# Refining a minibinder against a phage tail assembly protein

The target is a phage tail assembly protein from Lentisphaerota, or possibly one domain of it.

Target sequence: MAIMFDELVKTTVHIGIGKGKYIEVPMLTVEDFNTFKELQRNLAELNSASDTTELQRIDAIIEGRGKLAAMAAKVMPKELHENLKRMDYPTISMLVMVLCTGKDNSEDDDPEKKTALPSQLA

Starting binder: MKKESLAERMNRFLDRMEAKMEEGQKKGEPVVLTKEERKEFREIMEVIAKNAKSNLKLLDEVEKRRKKKQ

Computed backbone of the complex, before any changes:
């Protein structure tokens, strides 16, 4: 057996955790991506709708952030789960997106920044 | 000139991302989002987060005033 299946199909992603350290974690599934899509559509729709109250928008972003953190926790090490709970909505959303796509983390887009995406786990 | 809503921006991004994921699966290639695509997503999310942060401060203030029974 010269070739492992995961060498032919990307099934893991490298996540930067600060101080130049990276971890390798399993990717999220297509089913997870569908959940991610629905969550993001709903948040954007609630934020655009004129008949949504401010409390409804606040509750939705808090709940959405929590769901995204729980989704990331399915593949992220337990030692980082506290960090996931503290990530704000944009940061946790970018992390989940990376976990769904298996981003090729070359960071070609900005030679001045050598940190991983998300830029830092807080 | 038609102004695109935040929901329309997000839907367009998600549709594009889904299309790239489908194409990548068919070709057995990694999915790569461009710098522009990642920036667009971050911008949309930052607007949503900004609105939530402002609303959370207002909610906290309202709750404090209600507890004083004014």
């Amino acid at each position: 057996m010269a070739i492992m299946f995961d060498e032919l199909v990307k099934t893991t992603v490298h996540i930067g955790i600060g101080k130049g350290k990276y971890i390798e974690v399993p990717m999220l599934t297509v089913e997870d991506f569908n959940t991610f899509k629905e969550l993001q559509r709903n948040l954007a729709e609630l934020n655009s709708a004129s008949d949504t109250t401010e409390l409804q928008r606040i509750d939705a972003i808090i709940e959405g952030r929590g769901k995204l953190a729980a989704m990331a926790a399915k593949v992220m090490p337990k030692e980082l789960h506290e960090n996931l709970k503290r990530m704000d909505y944009p940061t946790i959303s970018m992390l989940v997106m990376v976990l769904c796509t298996g981003k090729d983390n070359s960071e070609d887009d900005d030679p001045e920044k050598k940190t991983a995406l998300p830029s830092q786990l807080a | 000139m038609k102004k695109e809503s935040l929901a329309e921006r997000m839907n367009r991004f998600l549709d594009r991302m889904e299309a790239k994921m489908e194409e990548g699966q068919k070709k057995g290639e990694p999915v790569v989002l461009t710098k522009e695509e990642r920036k667009e997503f971050r911008e949309i999310m930052e607007v949503i987060a900004k609105n939530a942060k402002s609303n959370l401060k207002l909610l906290d203030e309202v709750e404090k005033r209600r507890k004083k029974k004014q």

The site is largely helical, involving target residues Phe33 to Ser48, Ile58, Ile61, and the stretch from Asp88 to Lys103. The 70-residue binder has three helices and began with its first two supplying most contacts. Every structure and outcome here was computed, and none was measured in a laboratory.

Each variant was built from, and compared with, the best design so far. Swaps always refer to the binder.

## 1. P30R

Binder Pro30, in the loop after helix 1, had no steady target contact. The predicted binding outlook for P30R was negative. Arginine reached target Met27, but helix 1 lost packing against target Phe36 and Lys37. Replacing the rigid proline may have unsettled the loop. The swap was dropped.

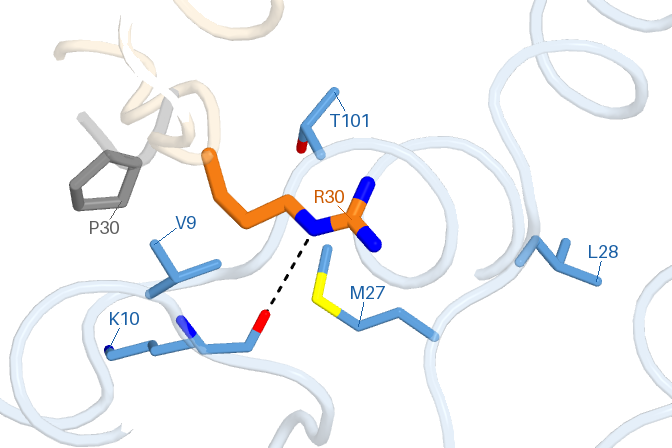
P30R near target Lys10, Met27 and Thr101, with the old binder laid onto the new pose (old side chain gray, new orange, target blue). Throughout, dashed lines are the polar contacts of just the one model drawn; some don't hold up in repeat predictions, and the text doesn't count them.

## 2. G28S

Gly28, in the same loop, also lacked a steady contact. With G28S applied, binding was predicted to fall. Serine only grazed target Leu8 and Val9, while binder Met17 lost target Phe36. The loop may need a backbone shape that glycine adopts most easily, and glycine stayed.

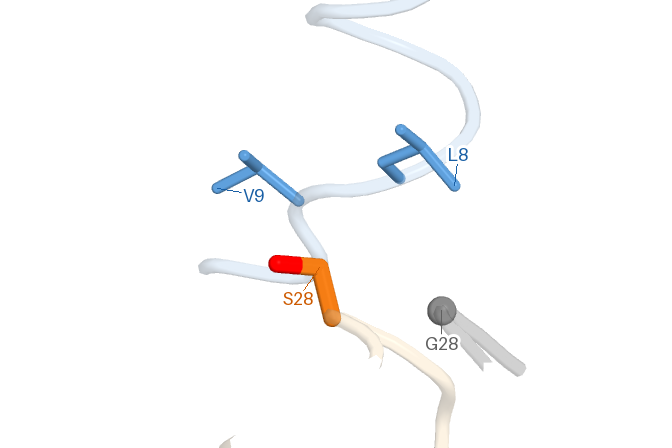
G28S near target Leu8 and Val9.

## 3. A49Q+K69L

Ala49 in helix 2 rested against target Pro90, while Lys69 in helix 3 had no steady partner. The modeled complex suggested that A49Q+K69L tightened binding, making it the best design so far.

Gln49 kept the proline contact and hydrogen-bonded to target Asp88 and the backbone of Tyr89. Leu69 made no steady contact. An amide reaching two polar partners is the likelier explanation, but neither swap was tested alone.

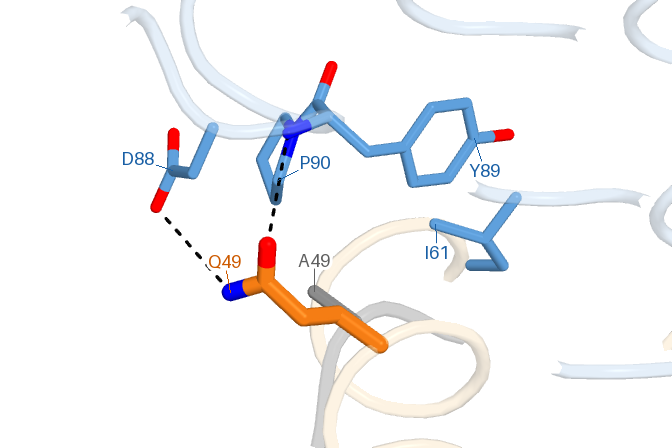
A49Q beside target Asp88, Tyr89 and Pro90.

## 4. A7R

Ala7 in helix 1 touched target Glu45 and made a backbone hydrogen bond to Ser48. In the prediction, A7R was a non-event for binding. Arginine kept both contacts but formed no salt bridge with the glutamate, so its charge apparently added little. Alanine stayed.

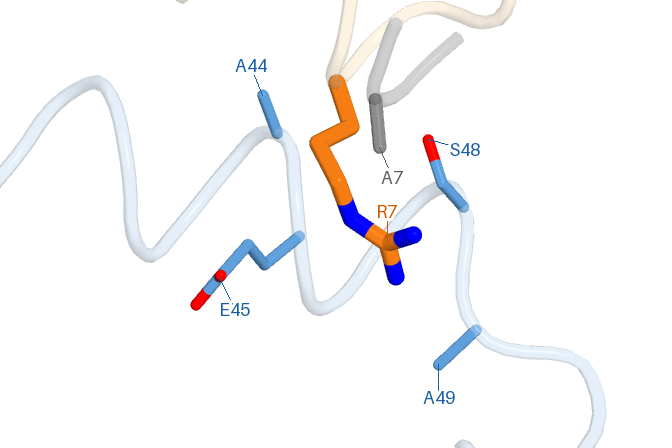
A7R beside target Glu45 and Ser48.

## 5. F41W

Phe41 in helix 2 nestled among target Phe36, Gln40, Ser93, Met94 and Met97. F41W yielded a much looser predicted binder and was discarded.

Tryptophan touched the same residues, but binder Ile48 lost target Ala44 and Asn47, and binder Glu46 lost target Pro90. The larger ring probably propped helix 2 away from a pocket that phenylalanine already filled.

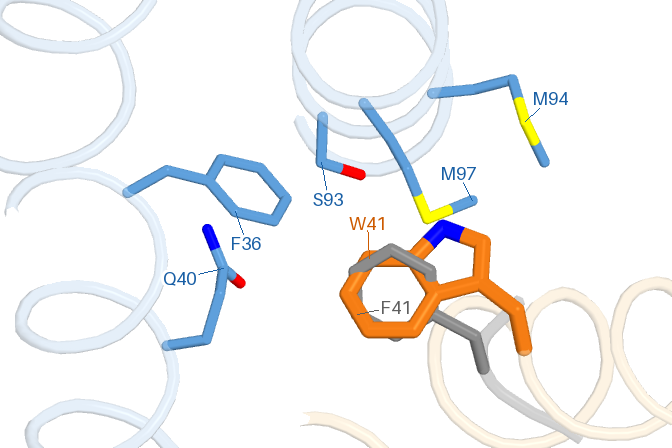
F41W among target Phe36, Gln40, Ser93, Met94 and Met97.

## 6. A52M

Ala52 in helix 2 lay against target Ile58 and Ile61. Next to the best design so far, the A52M variant was predicted to bind far worse. Methionine kept only Ile61, and binder Glu18, Phe41 and Ile48 each lost a contact. Although hydrophobic like the isoleucines, it may have been too long for the space. Alanine stayed.

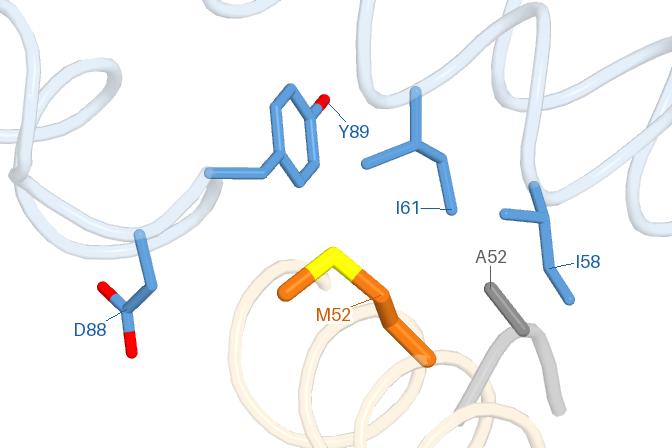
A52M near target Ile58 and Ile61.

## 7. N51T+A52N

In helix 2, Asn51 hydrogen-bonded to target Asn47, and Ala52 touched target Ile58 and Ile61. The predicted outlook for N51T+A52N was neutral, and the pair was not adopted.

Thr51 lost its hydrogen bond, but Asn52 bonded to target Asn47 and Arg57 while keeping both isoleucines. A gain may have offset a loss. Position 52 apparently had room for something larger than alanine, at least in this pairing.

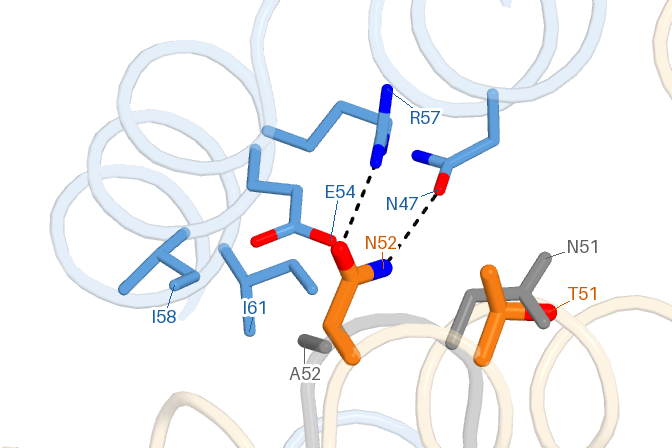
N51T+A52N near target Asn47, Arg57, Ile58 and Ile61.

## 8. A7V+M10S

In helix 1, Ala7 met target Glu45 and Ser48, while Met10 lay across target Gln40 and Ala44. With A7V+M10S applied, predicted binding dropped sharply, and both swaps were discarded.

The binder could not be placed reliably, leaving no new contacts to interpret. Serine removes most of methionine's hydrophobic surface, and both new residues are poorer helix formers, so either could have contributed.

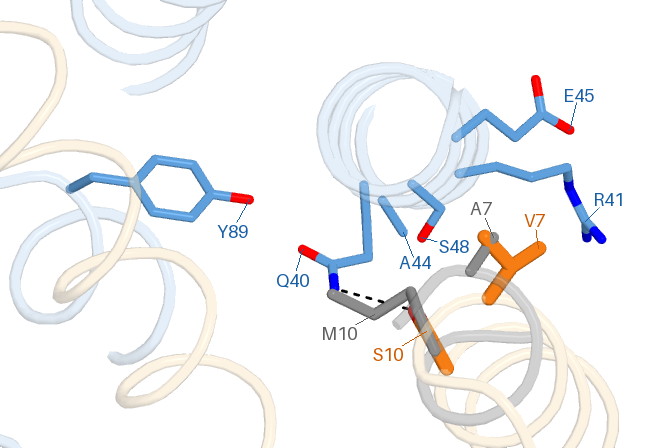
A7V+M10S, with target Gln40, Ala44, Glu45 and Ser48 drawn.

## 9. V31A

Val31, in the loop after helix 1, leaned on target Thr101. The modeled complex suggested that V31A tightened binding, and it became the best design so far.

Alanine kept that contact and added a backbone-to-backbone hydrogen bond with Thr101, while binder Arg38 reached target Asn105. Trimming the branched side chain probably let the two main chains approach.

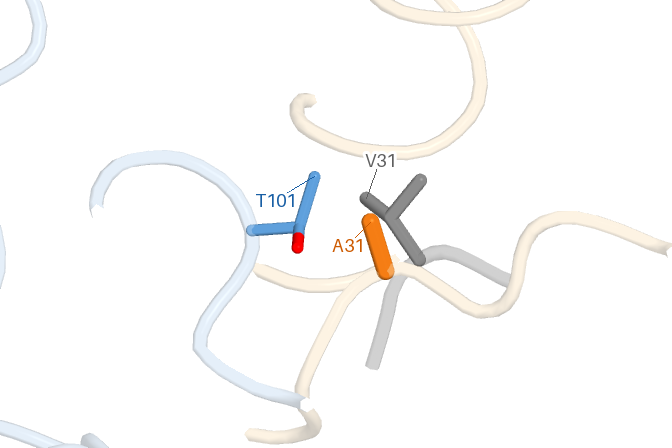
V31A beside target Thr101.

## 10. P30R+V62L

Pro30 now touched target Gly102, while Val62 in helix 3 had no steady contact. P30R+V62L came out as a large predicted loss and was dropped.

Arg30 still touched Gly102 and Leu62 found no partner, but binder Arg38 lost target Asn105 and its salt bridge to Asp109. A disturbed loop would fit the earlier P30R result, although the leucine's share is unknown.

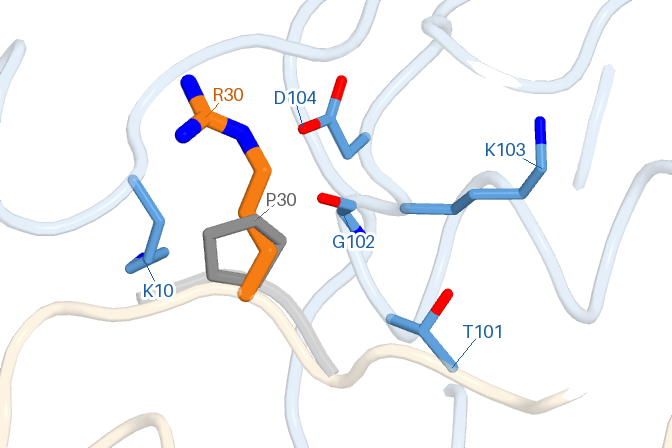
P30R near target Thr101, Gly102 and Lys103.

## 11. L58G

Binder Leu58, in the loop before helix 3, touched target Ile58. L58G yielded a tighter predicted binder, which became the best design so far.

Glycine had no steady contact, and binder Asn55 lost its hold too. However, binder Arg42 gained a hydrogen bond to target Thr91, Leu14 reached target Phe36, and Ala52 reached target Arg57. A more flexible loop may have let the helices settle better.

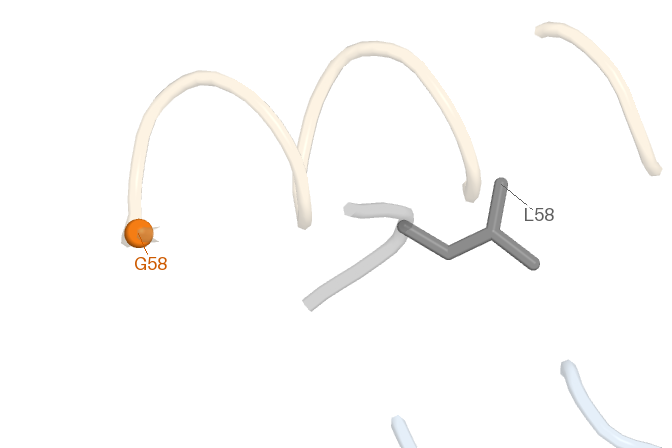
L58G with the old binder laid onto the new pose and no target residue close enough to draw.

## 12. K35R+M45H

In helix 2, Lys35 brushed target Asp108 and Asp109, while Met45 lay against target Tyr89, Pro90, Ser93 and Met94. The K35R+M45H variant was predicted to bind worse and was set aside.

Arg35 remained marginal. His45 hydrogen-bonded to target Gln40 but lost Met94, and binder Ile48 lost target Ala44 and Tyr89. A rigid, polar ring may fit this largely nonpolar patch poorly, though the swaps were not separated.

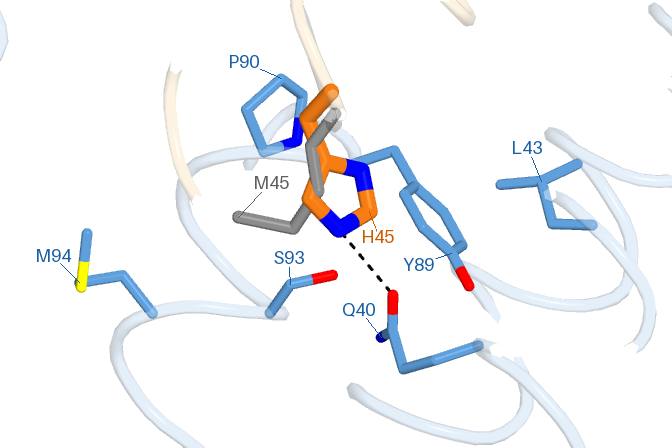
M45H among target Gln40, Tyr89, Pro90 and Met94.

## 13. L33F+V47A

Loop residue Leu33 touched target Met97, and Val47 in helix 2 grazed target Asn47. The predicted outlook for L33F+V47A was negative, so neither was kept.

Binder Phe33 added target Thr101, but binder Ala31 lost its packing there, and Ala47 had no steady contact. The ring may have crowded the loop, although losing valine could also have mattered.

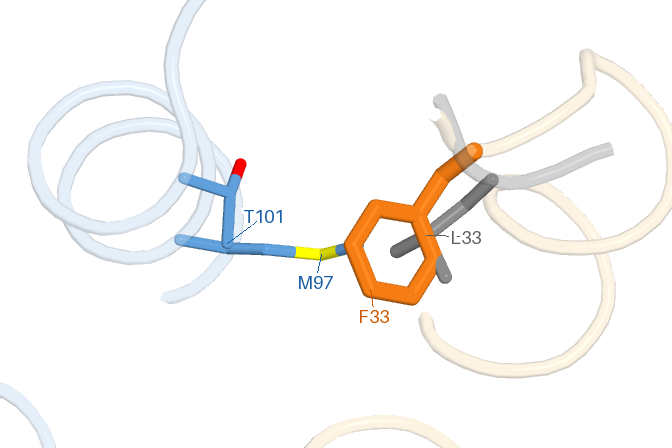
L33F beside target Met97 and Thr101.

## 14. P30R+L33F

In the loop, Pro30 touched target Gly102 and Leu33 touched target Met97. With P30R+L33F applied, binding was predicted to weaken, and the pair was dropped.

Arg30 hydrogen-bonded to the backbone of target Thr12, and binder Phe33 again reached target Thr101. Meanwhile, helix 1 lost contacts with target Phe33, Phe36 and Cys100. Gains at the edge apparently could not repay losses in the hydrophobic center.

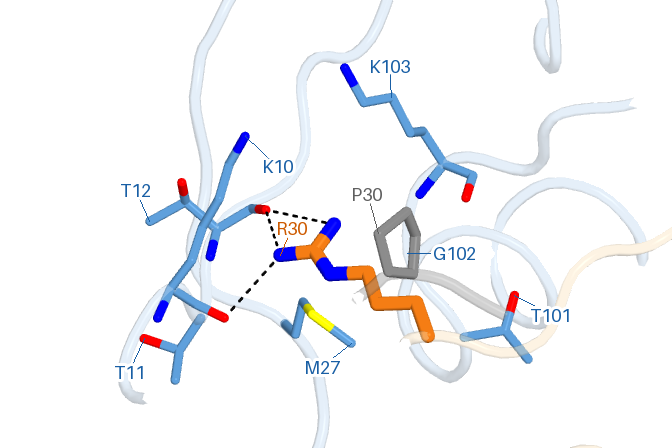
P30R near target Thr12, Thr101 and Gly102.

## 15. P30R

Pro30, still against target Gly102, was swapped alone. The modeled complex suggested that P30R loosened binding, so proline stayed.

Arginine reached target Lys10 and the Thr12 backbone, but binder Ala31 lost its backbone hydrogen bond to target Thr101. This supports the inference that proline holds the loop in a useful shape.

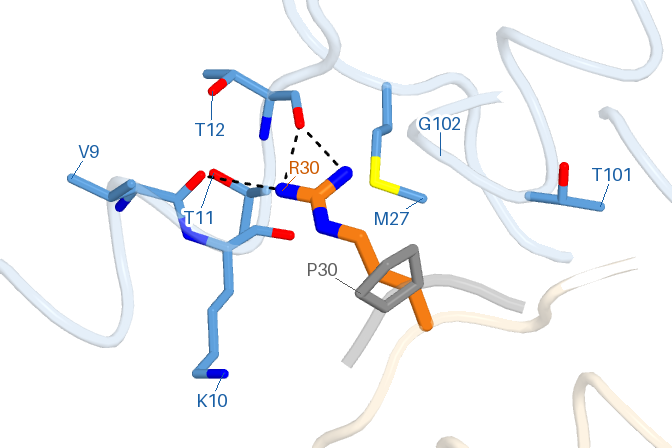
P30R near target Lys10, Thr12, Thr101 and Gly102.

## 16. E18D

Glu18 in helix 1 touched target Phe33 and formed a salt bridge with Lys37. E18D was a predicted loss for binding and was not kept.

Aspartate bridged to both target Lys37 and Arg41 but lost Phe33, while binder Leu14 and Met17 lost target Phe36. The shorter acid may have drawn the helix out of position, trading packing for an exposed charge pair.

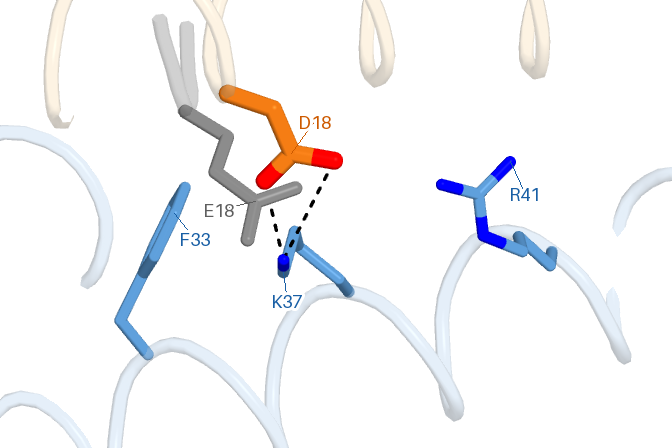
E18D near target Phe33, Lys37 and Arg41.

## 17. M45A

Met45 in helix 2 spanned target Tyr89, Pro90, Ser93 and Met94. M45A yielded a looser predicted binder, so methionine stayed.

Alanine reached only Tyr89 and Pro90. Binder Arg38 and Arg42 also lost their polar links to target Asp109 and Thr91. Like histidine, alanine missed Met94, suggesting that this patch needs a long, flexible, nonpolar side chain.

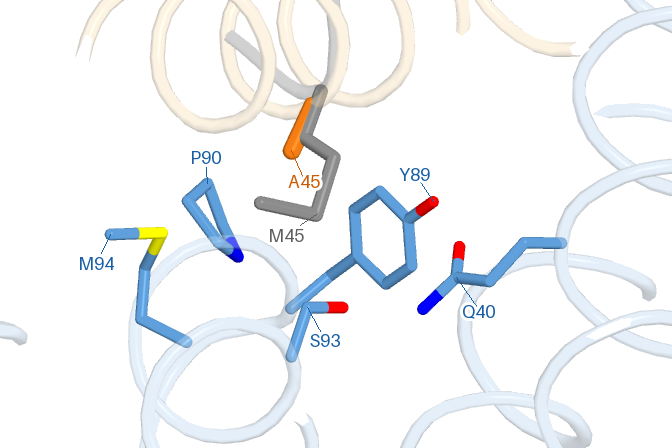
M45A near target Tyr89, Pro90, Ser93 and Met94.

## 18. K3R

Lys3, near the binder's N terminus, had no steady contact. The K3R variant was predicted to bind about equally well. Arginine found no partner either, as might be expected for a like-charged swap outside the interface. Lysine stayed.

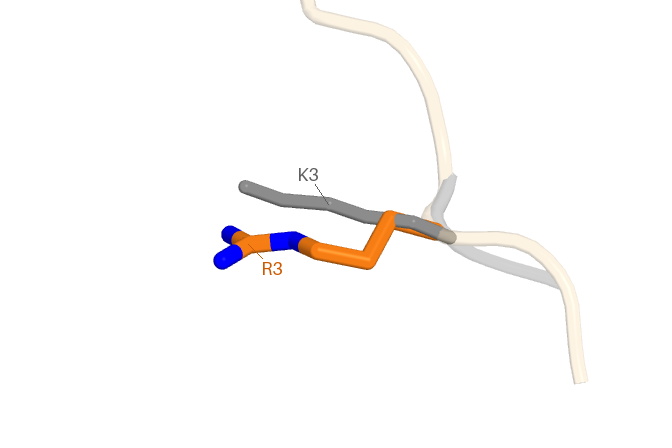
K3R, with no target residue close enough to draw.

## 19. G28M

Loop residue Gly28 lightly touched target Leu8. The predicted outlook for G28M was negative, and glycine stayed.

Methionine also only skimmed Leu8, while binder Leu14, Pro30 and Ile48 lost target Phe36, Gly102 and Ile61, respectively. As with serine, adding a side chain may have distorted the loop.

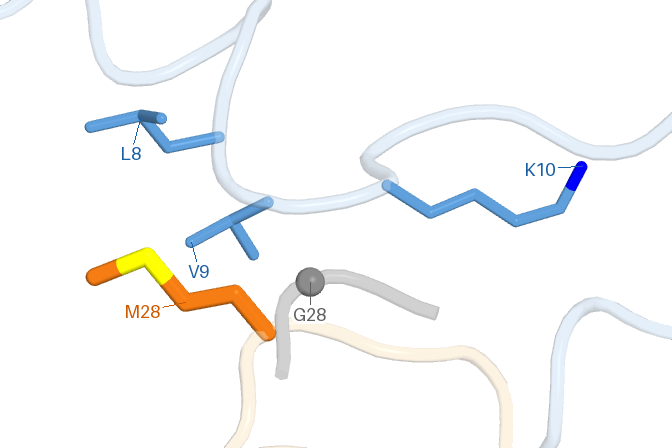
G28M near target Leu8.

## The resulting design

The best design overall came from variant 11 and carried V31A+A49Q+L58G+K69L. It was predicted to bind far better than the start, with a confidently modeled interface.

Final binder: MKKESLAERMNRFLDRMEAKMEEGQKKGEPAVLTKEERKEFREIMEVIQKNAKSNLKGLDEVEKRRKKLQ

In this complex, helix 3 also engaged the target. Binder Arg65 and Arg66 formed salt bridges with target Glu54 and Asp59, and Leu69 lay against target Glu54 and Leu55.

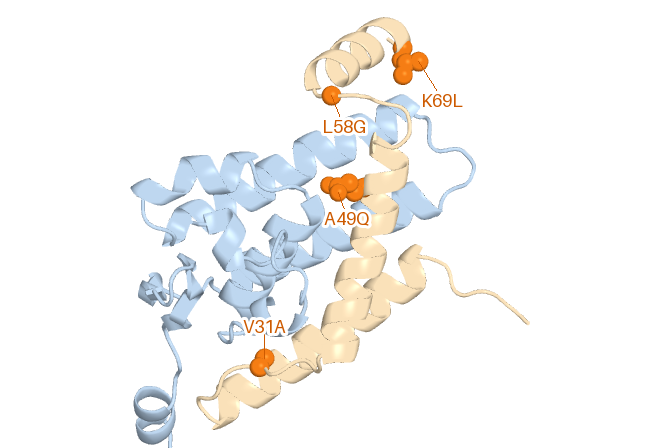
The final complex, with the target pale blue, the binder pale orange and side chains that differ from the start as orange spheres.

## What this target wants

The predictions favored a hydrophobic center of closely fitted side chains. Binder Met10, Leu14, Met17 and Met21 covered the target surface around Phe33, Phe36, Gln40 and Cys100. On helix 2, position 41 preferred phenylalanine to tryptophan, Met45 reached target Met94, and Ile48 met target Ile61 and Tyr89.

Around that center, they favored polar side chains with enough reach: binder Glu18 to target Lys37, Arg38 to Asp109, Arg42 to Thr91, and Gln49 (introduced with Leu69) to Asp88 and the Tyr89 backbone. In the loops, they favored Gly28, Pro30, a small Ala31 beside target Thr101, and Gly58.

They argued against tryptophan at binder position 41, methionine at 52, aspartate at 18, arginine at 30, and replacing Gly28 or Met45. A7V+M10S and both pairs containing L33F also fared poorly. New hydrogen bonds or salt bridges did not improve predicted binding when central packing was lost along the way.